Biochemist: The target is a DUF6273 domain-containing protein from Clostridium sp. CAG:678, possibly just one domain of it: MNGKKVLFQIASGDTFKVGNFEFIVLAQNHVLGTTEVLLIDFWKTTKFDDSTNNYKNSSIRKKLNSDFYDELVNEVGTINIIPHTVNLTADDGRKDYGICDDCVSLLTCEQYRKYVDIVDKYRITSNWWWLATPYSTGSNGYDYTVRCADLDGTLNDNDCNYDNGVRPFCIFKSGIFVS

The starting design is a 94-residue minibinder: SDSSSEEELLELLEDLEELLEIMEEMLEERRAEAGDEGASEEAEMEYAVFIFDNFADEVELSEDEAELLEEIFLEYMKGGGDPEDVIEAFMRRR

This is the structural model for those sequences.
């Protein structure tokens, strides 16, 4: 198809473009026909939220599933973006914040650690970037601090009202055509 | 048969052949990853329907043409036919 590829053909660790977005493939699920992907560059730099480290209630979650989602749908189509569960277990193991289900999210610390070797050189960045994982939860007196990846790929934390880079995570149908 | 119409037909045939080959590759990868228990005929048919929409859009088939091709493809999957048989049936009936 004139130099296009089908997404399922692209190996983990390799990159592809759809419209103006460039993604790295994190994983192929050939049973489900789905591909987990992470945006390479920052979509934007913004706060996590004015006052909460709970991703479920955060302004960044809302922006990802409205502003970013609308941009993405124009390039990919709604039927090609598969909803996924975001596990908000805090990095200390507290489960107070539970889960949410979305088409677009930040990576969690669990996903970040799972894919470190695949993301590889794309962990070196020009700014800190948000993860979805809280440092701890409000029940333990920590309702403000969120985990982040630092410029060199180390895991750190920052106050939710600070500006950090945003790298959306999505799951696409693996049958889509990409460049 | 003018040259413009003939060239459009040849492009369609080439696209359909490539599309069906890619779909077969995806089915093979699924079968390999799922193993014998996950590779039931029903599951493979559901998967084929799941991926088909992407390919129909890429070839720019009408909704009616896409439904027809999907029907023919699923019938040939059951009978063990090959892509050339699918294309011949589709072109005859479209």
């Amino acid at each position: 198809m004139n130099g296009k590829k089908v997404l399922f053909q692209i190996a983990s660790g390799d990159t592809f473009k759809v419209g103006n977005f460039e993604f790295i493939v994190l994983a192929q699920n050939h049973v489900l026909g789905t591909t987990e992907v992470l945006l390479i560059d920052f979509w934007k730099t913004t706060k996590f939220d004015d006052s909460t480290n709970n991703y479920k209630n955060s302004s960044i979650r809302k922006k990802l599933n409205s502003d970013f989602y609308d941009e993405l749908v124009n390039e990919v189509g709604t039927i090609n973006i598969i909803p996924h569960t975001v596990n908000l277990t805090a990095d200390d193991g507290r489960k107070d914040y539970g889960i949410c289900d979305d088409c677009v999210s930040l990576l969690t610390c669990e996903q970040y650690r799972k894919y470190v070797d695949i993301v590889d050189k794309y962990r070196i960045t020009s700014n800190w970037w948000w993860l979805a994982t809280p440092y701890s939860t409000g029940s333990n007196g920590y309702d403000y601090t969120v985990r982040c990846a630092d410029l060199d790929g180390t895991l750190n934390d920052n106050d939710c009202n600070y500006d950090n880079g945003v790298r959306p995570f999505c799951i696409f149908k693996s049958g889509i055509f990409v460049s | 048969s003018d040259s413009s119409s003939e060239e459009e037909l040849l492009e369609l045939l080439e696209d359909l052949e490539e599309l069906l080959e890619i779909m077969e590759e995806m089915l093979e990868e699924r079968r390999a990853e799922a193993g014998d228990e996950g590779a039931s005929e029903e599951a493979e048919m559901e998967y084929a329907v799941f991926i088909f929409d992407n390919f129909a859009d890429e070839v720019e088939l009408s909704e009616d043409e896409a439904e027809l091709l999907e029907e023919i493809f699923l019938e040939y999957m059951k009978g063990g036919g090959d892509p050339e048989d699918v294309i011949e049936a589709f072109m005859r009936r479209r």

How does it sit?

Structural biologist: Every structure and binding outcome here is a computed prediction, not a measurement. The binder's first helix runs from target Met1, past Val6 and Phe8, to the loop carrying His30 and Val31. Its second helix lies along target Gly33, Asn80 and the stretch from Lys173 to Phe177. This design is the current lead until a mutant beats it.

Biochemist: Gain, loss or no change from Glu18Val/Glu33Val?

Structural biologist: A large predicted loss, with no reliable bound pose. In the lead, binder Glu18 and Glu33 hydrogen-bond to the backbone of target Met1 and His30, respectively. Valine's side chain cannot do that and also suits helices less well, though either substitution could be responsible.

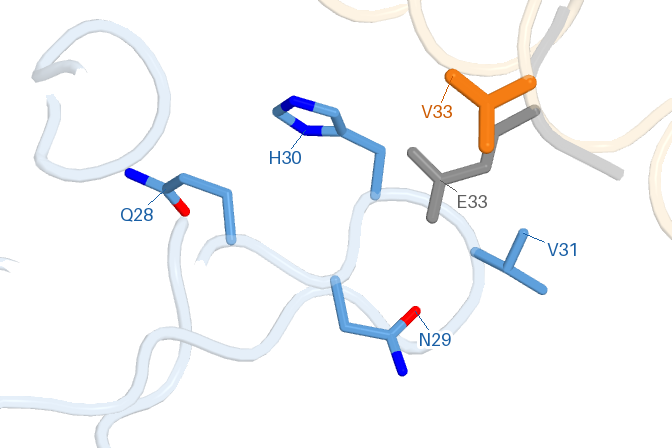
Glu33Val near target His30 and Val31, with the old side chain gray, the new one orange and target residues blue. These views use one predicted model apiece and draw its polar contacts as dashes; a bond that most other predictions lack is treated as absent in the text.

Biochemist: Does Met26Gln raise affinity?

Structural biologist: No, predicted affinity falls sharply, and the binder finds no convincing placement. Its Met26 rests against target Phe8 and Gly175. Glutamine is similar in length, but its polar amide is probably a poor match for that surface.

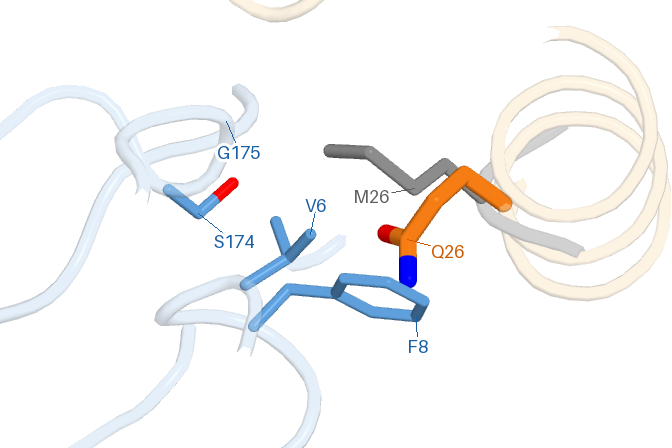
Met26Gln, laid onto the earlier pose, with target Val6, Phe8 and Gly175.

Biochemist: A colleague thinks Glu58Arg binds more poorly than the current lead. Is that true?

Structural biologist: Yes, far more poorly in the model, which cannot settle on a pose. Binder Glu58 forms a salt bridge with target Lys4 and touches Met1 and Phe177. Reversing its charge presumably turns attraction into repulsion.

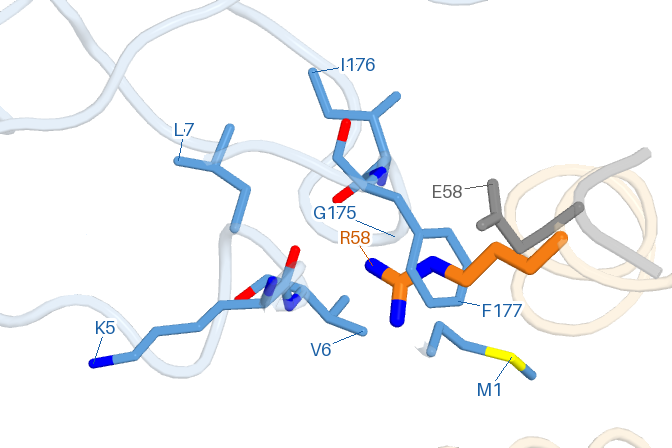
Glu58Arg, laid onto the earlier pose, with target Met1 and Phe177.

Biochemist: Gain, loss or no change from Ile51Phe?

Structural biologist: A predicted gain, making this the current lead. Binder Ile51 has no consistent contact with the target, whereas phenylalanine reaches target Gly33, Lys173, Ser174 and Gly175. Glycines leave backbone exposed, and the flat ring plausibly fills the space above it. Binder Glu29 also picks up target Phe8.

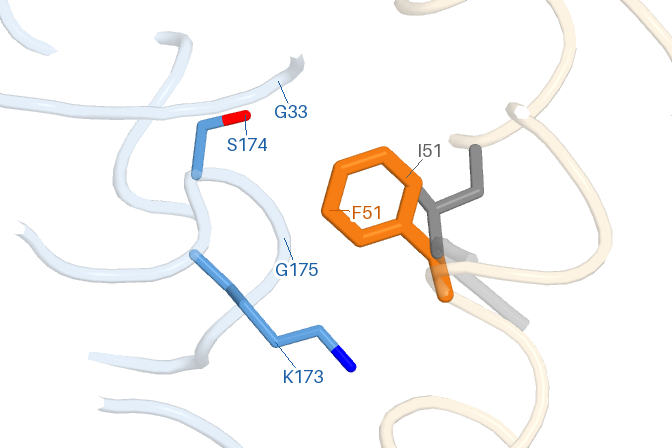
Ile51Phe with target Gly33, Lys173, Ser174 and Gly175.

Biochemist: Is Tyr47Ile/Phe50Asn a gain-of-affinity pair?

Structural biologist: Yes, predicted affinity improves, and both join Phe51 in the current lead. Binder Ile47 keeps tyrosine's contact with target Gly33 and adds Leu32. Asn50 still touches target Lys173, but trades the old backbone hydrogen bond there for bonds to Asn80 and the Gly175 backbone. An amide seems suited to this polar spot, although the credit cannot be divided. The first helix adjusts too: Ile22 gains target Gln9, while Glu18 loses its bond to target Met1 and Met26 leaves target Gly175.

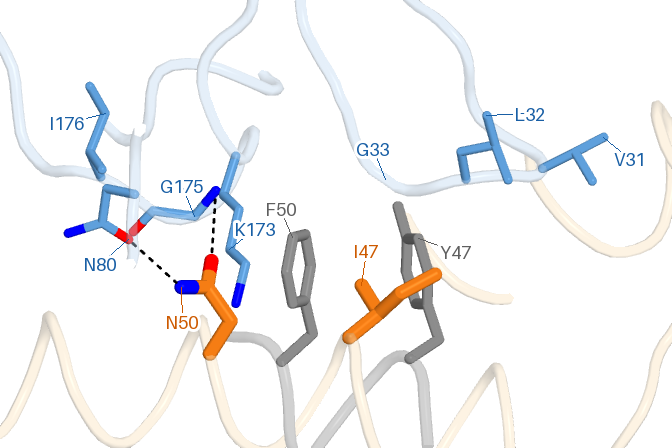
Tyr47Ile/Phe50Asn, with the old binder laid onto the new pose, beside target Leu32, Gly33, Asn80, Lys173 and Gly175.

Biochemist: In this new background, is my colleague right that Met26Gln weakens binding?

Structural biologist: Yes, modelled binding is weaker, though this time a pose holds. Binder Gln26 keeps methionine's contact with target Phe8 and adds a hydrogen bond to the His30 backbone. However, binder Glu33 loses its bond to that backbone, and Phe51 loses target Phe8 and Ser174. The new bond apparently fails to pay for disturbing the neighbors.

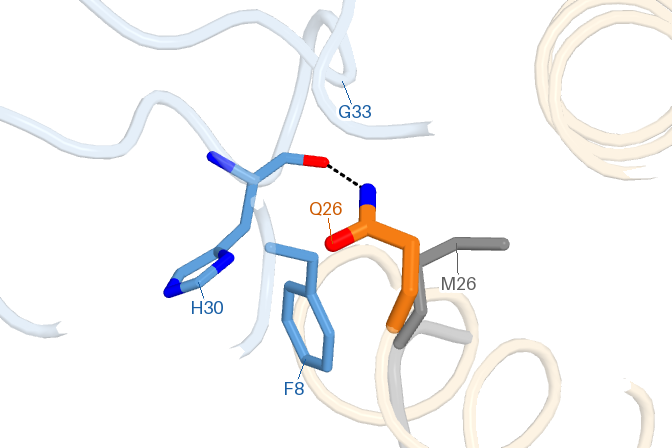
Met26Gln with target Phe8, His30 and Gly33.

Biochemist: Gain, loss or no change from Met26Leu/Ile47Asn?

Structural biologist: A heavy predicted loss, without a trustworthy pose. In the lead, Met26 meets target Phe8, and Ile47 covers target Leu32 and Gly33. Branched leucine may fit less well than flexible methionine, or asparagine may be too polar beside target Leu32.

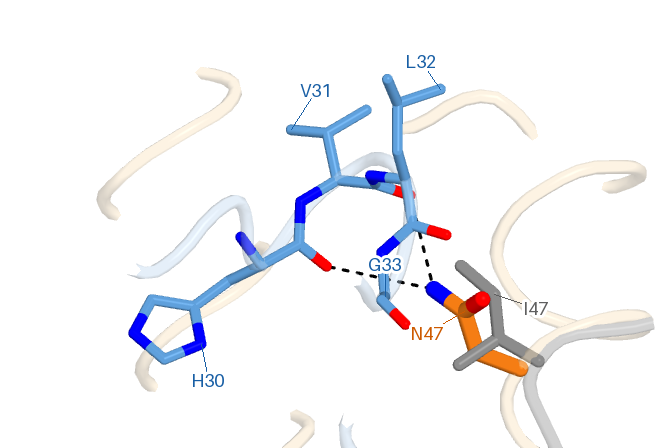
Ile47Asn beside target Leu32 and Gly33.

Biochemist: Does Phe51Gln/Asn54Tyr improve affinity?

Structural biologist: No, computed affinity drops greatly. In the lead, Phe51 now spans target Val6, Phe8, Ser174 and Gly175. Glutamine retains only Gly175, albeit with a hydrogen bond to its backbone. Tyr54 preserves asparagine's bond to target Asn80 and its packing along Gly175 to Phe177. Binder Ile22 also loses target Phe8, and Ile47 comes off its loop. Losing the ring at 51 is a likely cause, but tyrosine's bulk could contribute.

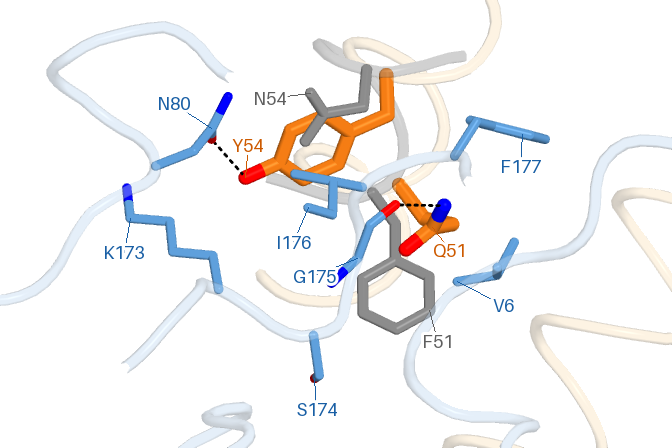
Phe51Gln/Asn54Tyr with target Val6, Asn80, Ser174, Gly175 and Phe177.

Biochemist: My colleague expects Asp15Tyr/Phe51His to bind less well than the current lead. Does it?

Structural biologist: Much less well, by prediction, and its placement is uncertain. Binder Asp15 hydrogen-bonds to the backbone of target Met1, which tyrosine may be too long to reproduce. Histidine keeps a ring at 51, but a smaller, more polar one, perhaps ill suited to target Val6 and Phe8.

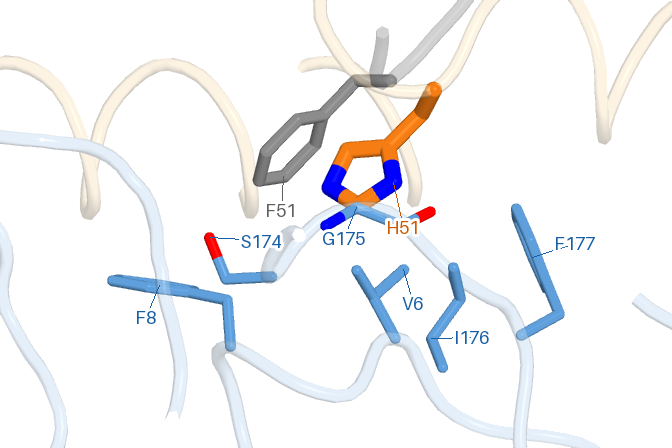
Phe51His, laid onto the earlier pose, with target Val6, Phe8, Ser174 and Gly175.

Biochemist: Gain, loss or no change from Ile22Thr/Phe55Gln?

Structural biologist: A large predicted loss, with no dependable pose. Binder Ile22 lies against target Val6, Phe8 and Gln9, and Phe55 against target Met1 and Phe177. Both substitutions put polar groups on a mostly greasy surface, so either could do the damage.

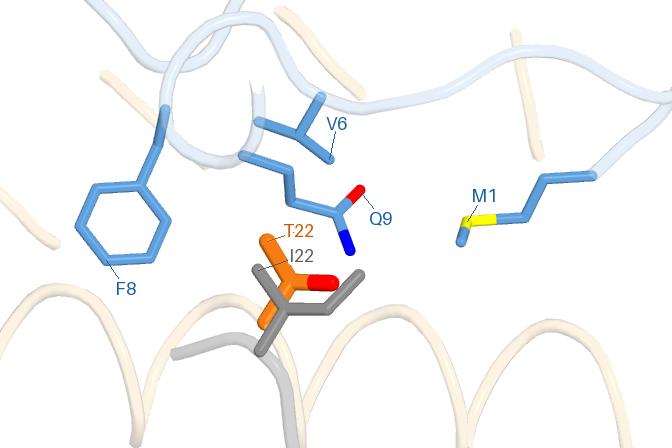
Ile22Thr, laid onto the earlier pose, with target Val6, Phe8 and Gln9.

Biochemist: Does Glu25Asp/Ile47Val increase affinity?

Structural biologist: No, predicted affinity is about the same, so the current lead stays. Binder Glu25 leans on target Phe8, which aspartate only grazes. Val47 keeps target Gly33 but gives up Leu32. Those particular contacts seem to have some slack.

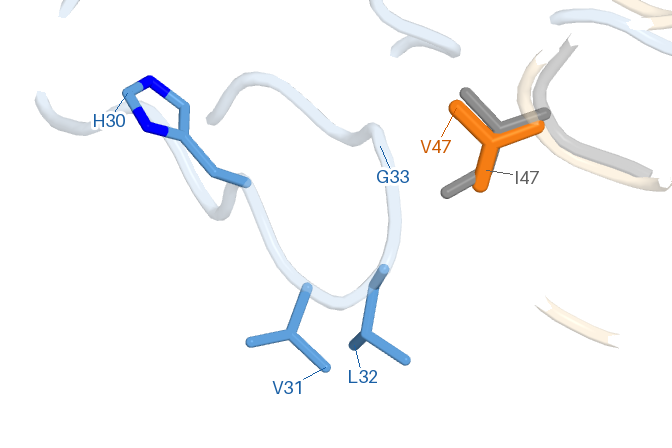
Ile47Val beside target Leu32 and Gly33.

Biochemist: Is Ala34Val/Glu58Pro a poorer binder, as my colleague suspects?

Structural biologist: Yes, far poorer in the prediction, which yields no secure pose. Binder Ala34 sits against target Val31, where valine might crowd it. Proline at 58 cannot make glutamate's salt bridge to target Lys4 or its side-chain hydrogen bond to Asn2, and may distort the helix.

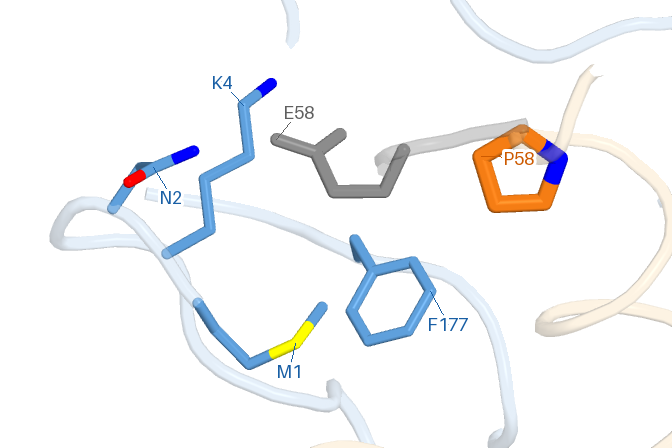
Glu58Pro with target Met1, Asn2, Lys4 and Phe177.

Biochemist: Gain, loss or no change from Ile22Leu/Glu29His?

Structural biologist: A predicted loss. Binder Leu22 keeps target Val6 and Gln9 but loses Phe8, while His29 touches target Phe8 and His30 just as glutamate does. That suggests isoleucine's shape matters at 22, although histidine is not cleared.

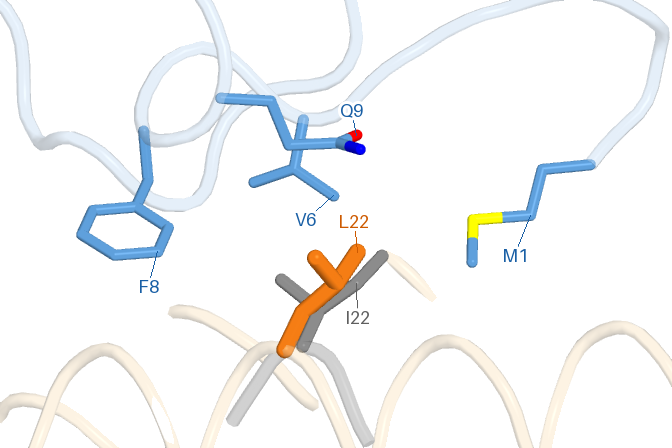
Ile22Leu with target Val6, Phe8 and Gln9.

Biochemist: Is Glu29Trp/Asn54Trp a gain-of-affinity pair?

Structural biologist: No, modelled affinity falls steeply, and no clear pose emerges. Binder Glu29 lies against target Phe8 and His30, while Asn54 bonds to target Asn80 and nestles along Gly175 to Phe177. Tryptophan may be too bulky at one site or both.

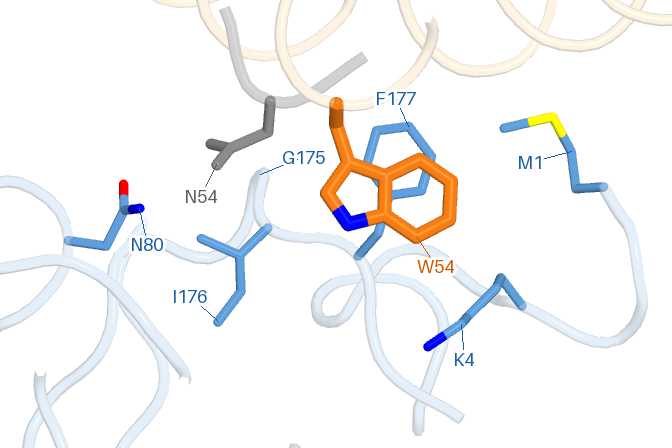
Asn54Trp with target Asn80, Gly175, Ile176 and Phe177.

Biochemist: My colleague thinks Glu33Asp/Glu58Lys binds more weakly. Do you agree?

Structural biologist: Yes, predicted binding is weaker. Binder Asp33 still hydrogen-bonds to target His30, but no longer to its backbone. Lys58 touches target Lys4 and Phe177 and bonds to the Met1 backbone, yet the salt bridge and the Asn2 bond are gone. The charge reversal probably costs something, as the arginine result suggests.

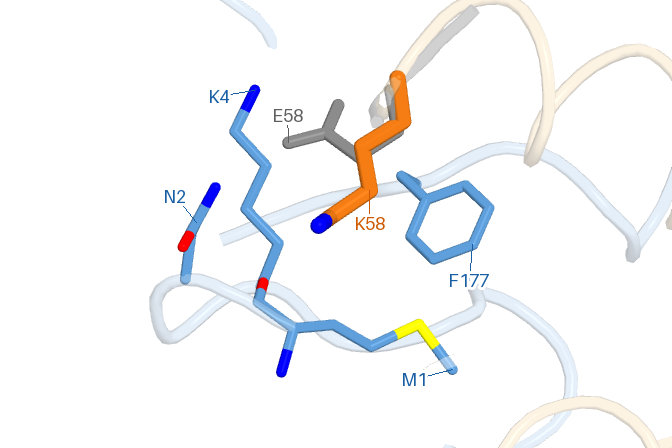
Glu58Lys with target Met1, Asn2, Lys4 and Phe177.

Biochemist: Gain, loss or no change from Arg30Leu/Glu58Lys?

Structural biologist: A severe predicted loss, with no credible pose. Besides forfeiting the salt bridge to target Lys4, this removes binder Arg30, which lies along target His30 and Val31 and bonds to the Val31 backbone. Lys58 retains a pose when paired with Asp33, so losing the arginine probably adds to the harm.

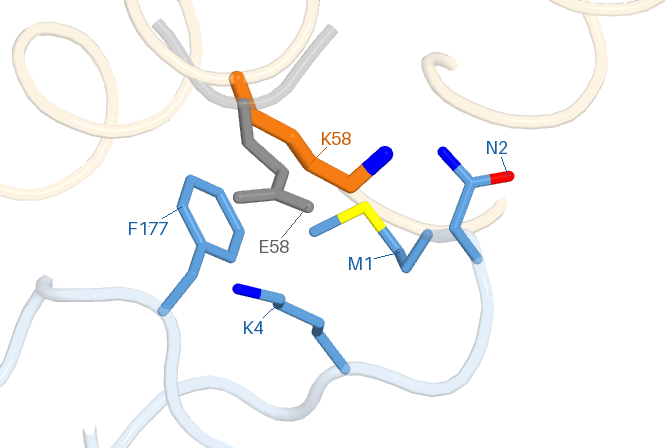
Glu58Lys with target Met1, Asn2, Lys4 and Phe177.

Biochemist: Does Leu19Met/Met26Phe raise affinity?

Structural biologist: No, computed affinity declines. Binder residue 19 only brushes the target either way. Phe26 keeps target Phe8 and adds His30 and Gly33, but binder Ile47 loses target Leu32 and Gly33, and Glu33 loses its bond to the target His30 backbone. The ring may be crowding its neighbors off that loop.

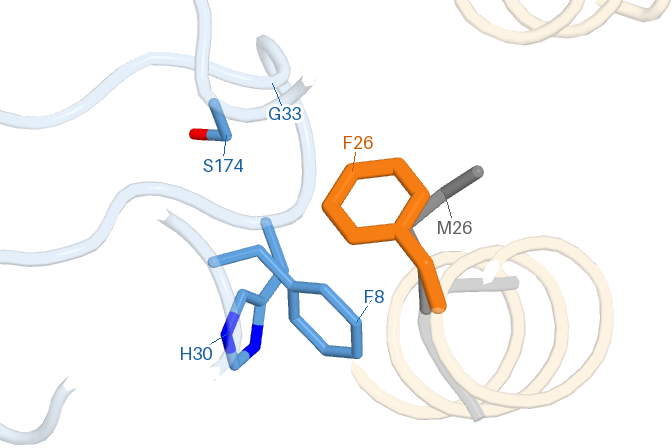
Met26Phe with target Phe8, His30 and Gly33.

Biochemist: Is my colleague right that Glu29Leu/Val59Met binds more poorly than the current lead?

Structural biologist: No, it is predicted to bind more strongly, and it becomes the current lead. Binder Leu29 keeps glutamate's contacts with target Phe8 and His30, plausibly offering those rings a better nonpolar partner. Met59 reaches target Met1 and Asn2, where valine makes no lasting contact. Binder Met26 gains target His30, though Glu33 loses its bond to that residue's backbone. Either substitution, or both, could explain the gain.

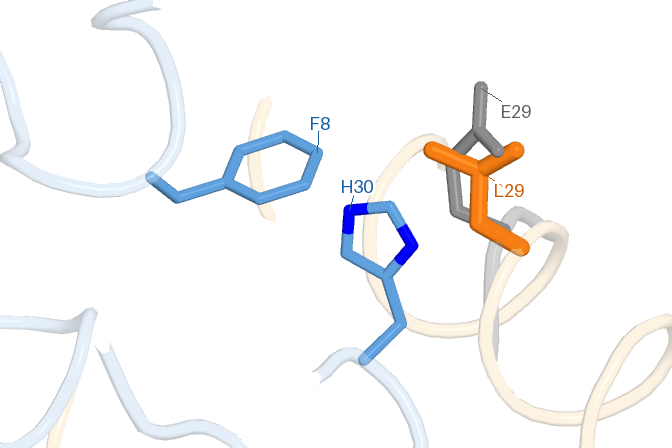
Glu29Leu with target Phe8 and His30.

Biochemist: Which design is best overall?

Structural biologist: That one, carrying Glu29Leu/Tyr47Ile/Phe50Asn/Ile51Phe/Val59Met. It is predicted to bind far better than the start, with a confidently modelled interface. Its sequence is: SDSSSEEELLELLEDLEELLEIMEEMLELRRAEAGDEGASEEAEMEIAVNFFDNFADEMELSEDEAELLEEIFLEYMKGGGDPEDVIEAFMRRR

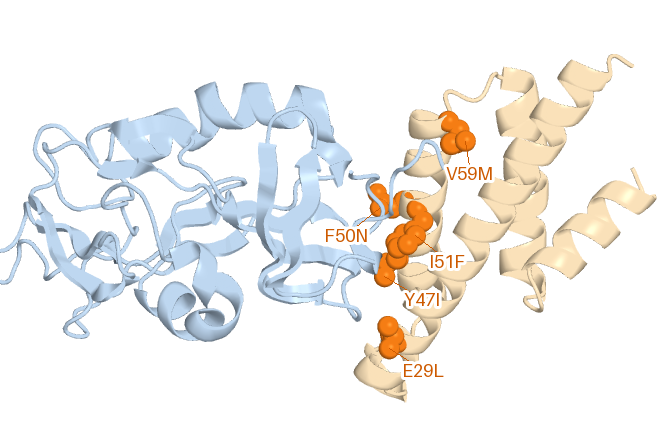
The final complex, with the target pale blue, the binder pale orange and side chains that differ from the start as orange spheres.

Biochemist: So what does this target want from a binder?

Structural biologist: The predictions favor well-fitted nonpolar side chains around target Val6 and Phe8, supplied by binder Ile22, Met26, Leu29 and Phe51. The ring at 51, which also covers target Ser174 and Gly175, is the only gain traced to a single substitution. Binder Phe55 and Met59 cover target Met1, while isoleucine, or apparently valine, suits position 47 beside target Gly33.

Around that core they favor polar partners: binder Asn50 and Asn54 for target Asn80, Glu58 for target Lys4 and Asn2, Asp15 for the target Met1 backbone, and Arg30 and Glu33 for the target's His30 and Val31 loop.

They argue most directly against glutamine at binder position 26 and a positive charge at 58. Less certainly, because the evidence comes from paired substitutions, they disfavor polar residues at 22, 47, 51 and 55, large rings at 26 and 54, and proline at 58. A new hydrogen bond or extra contact seems a poor bargain when it dislodges the neighboring packing.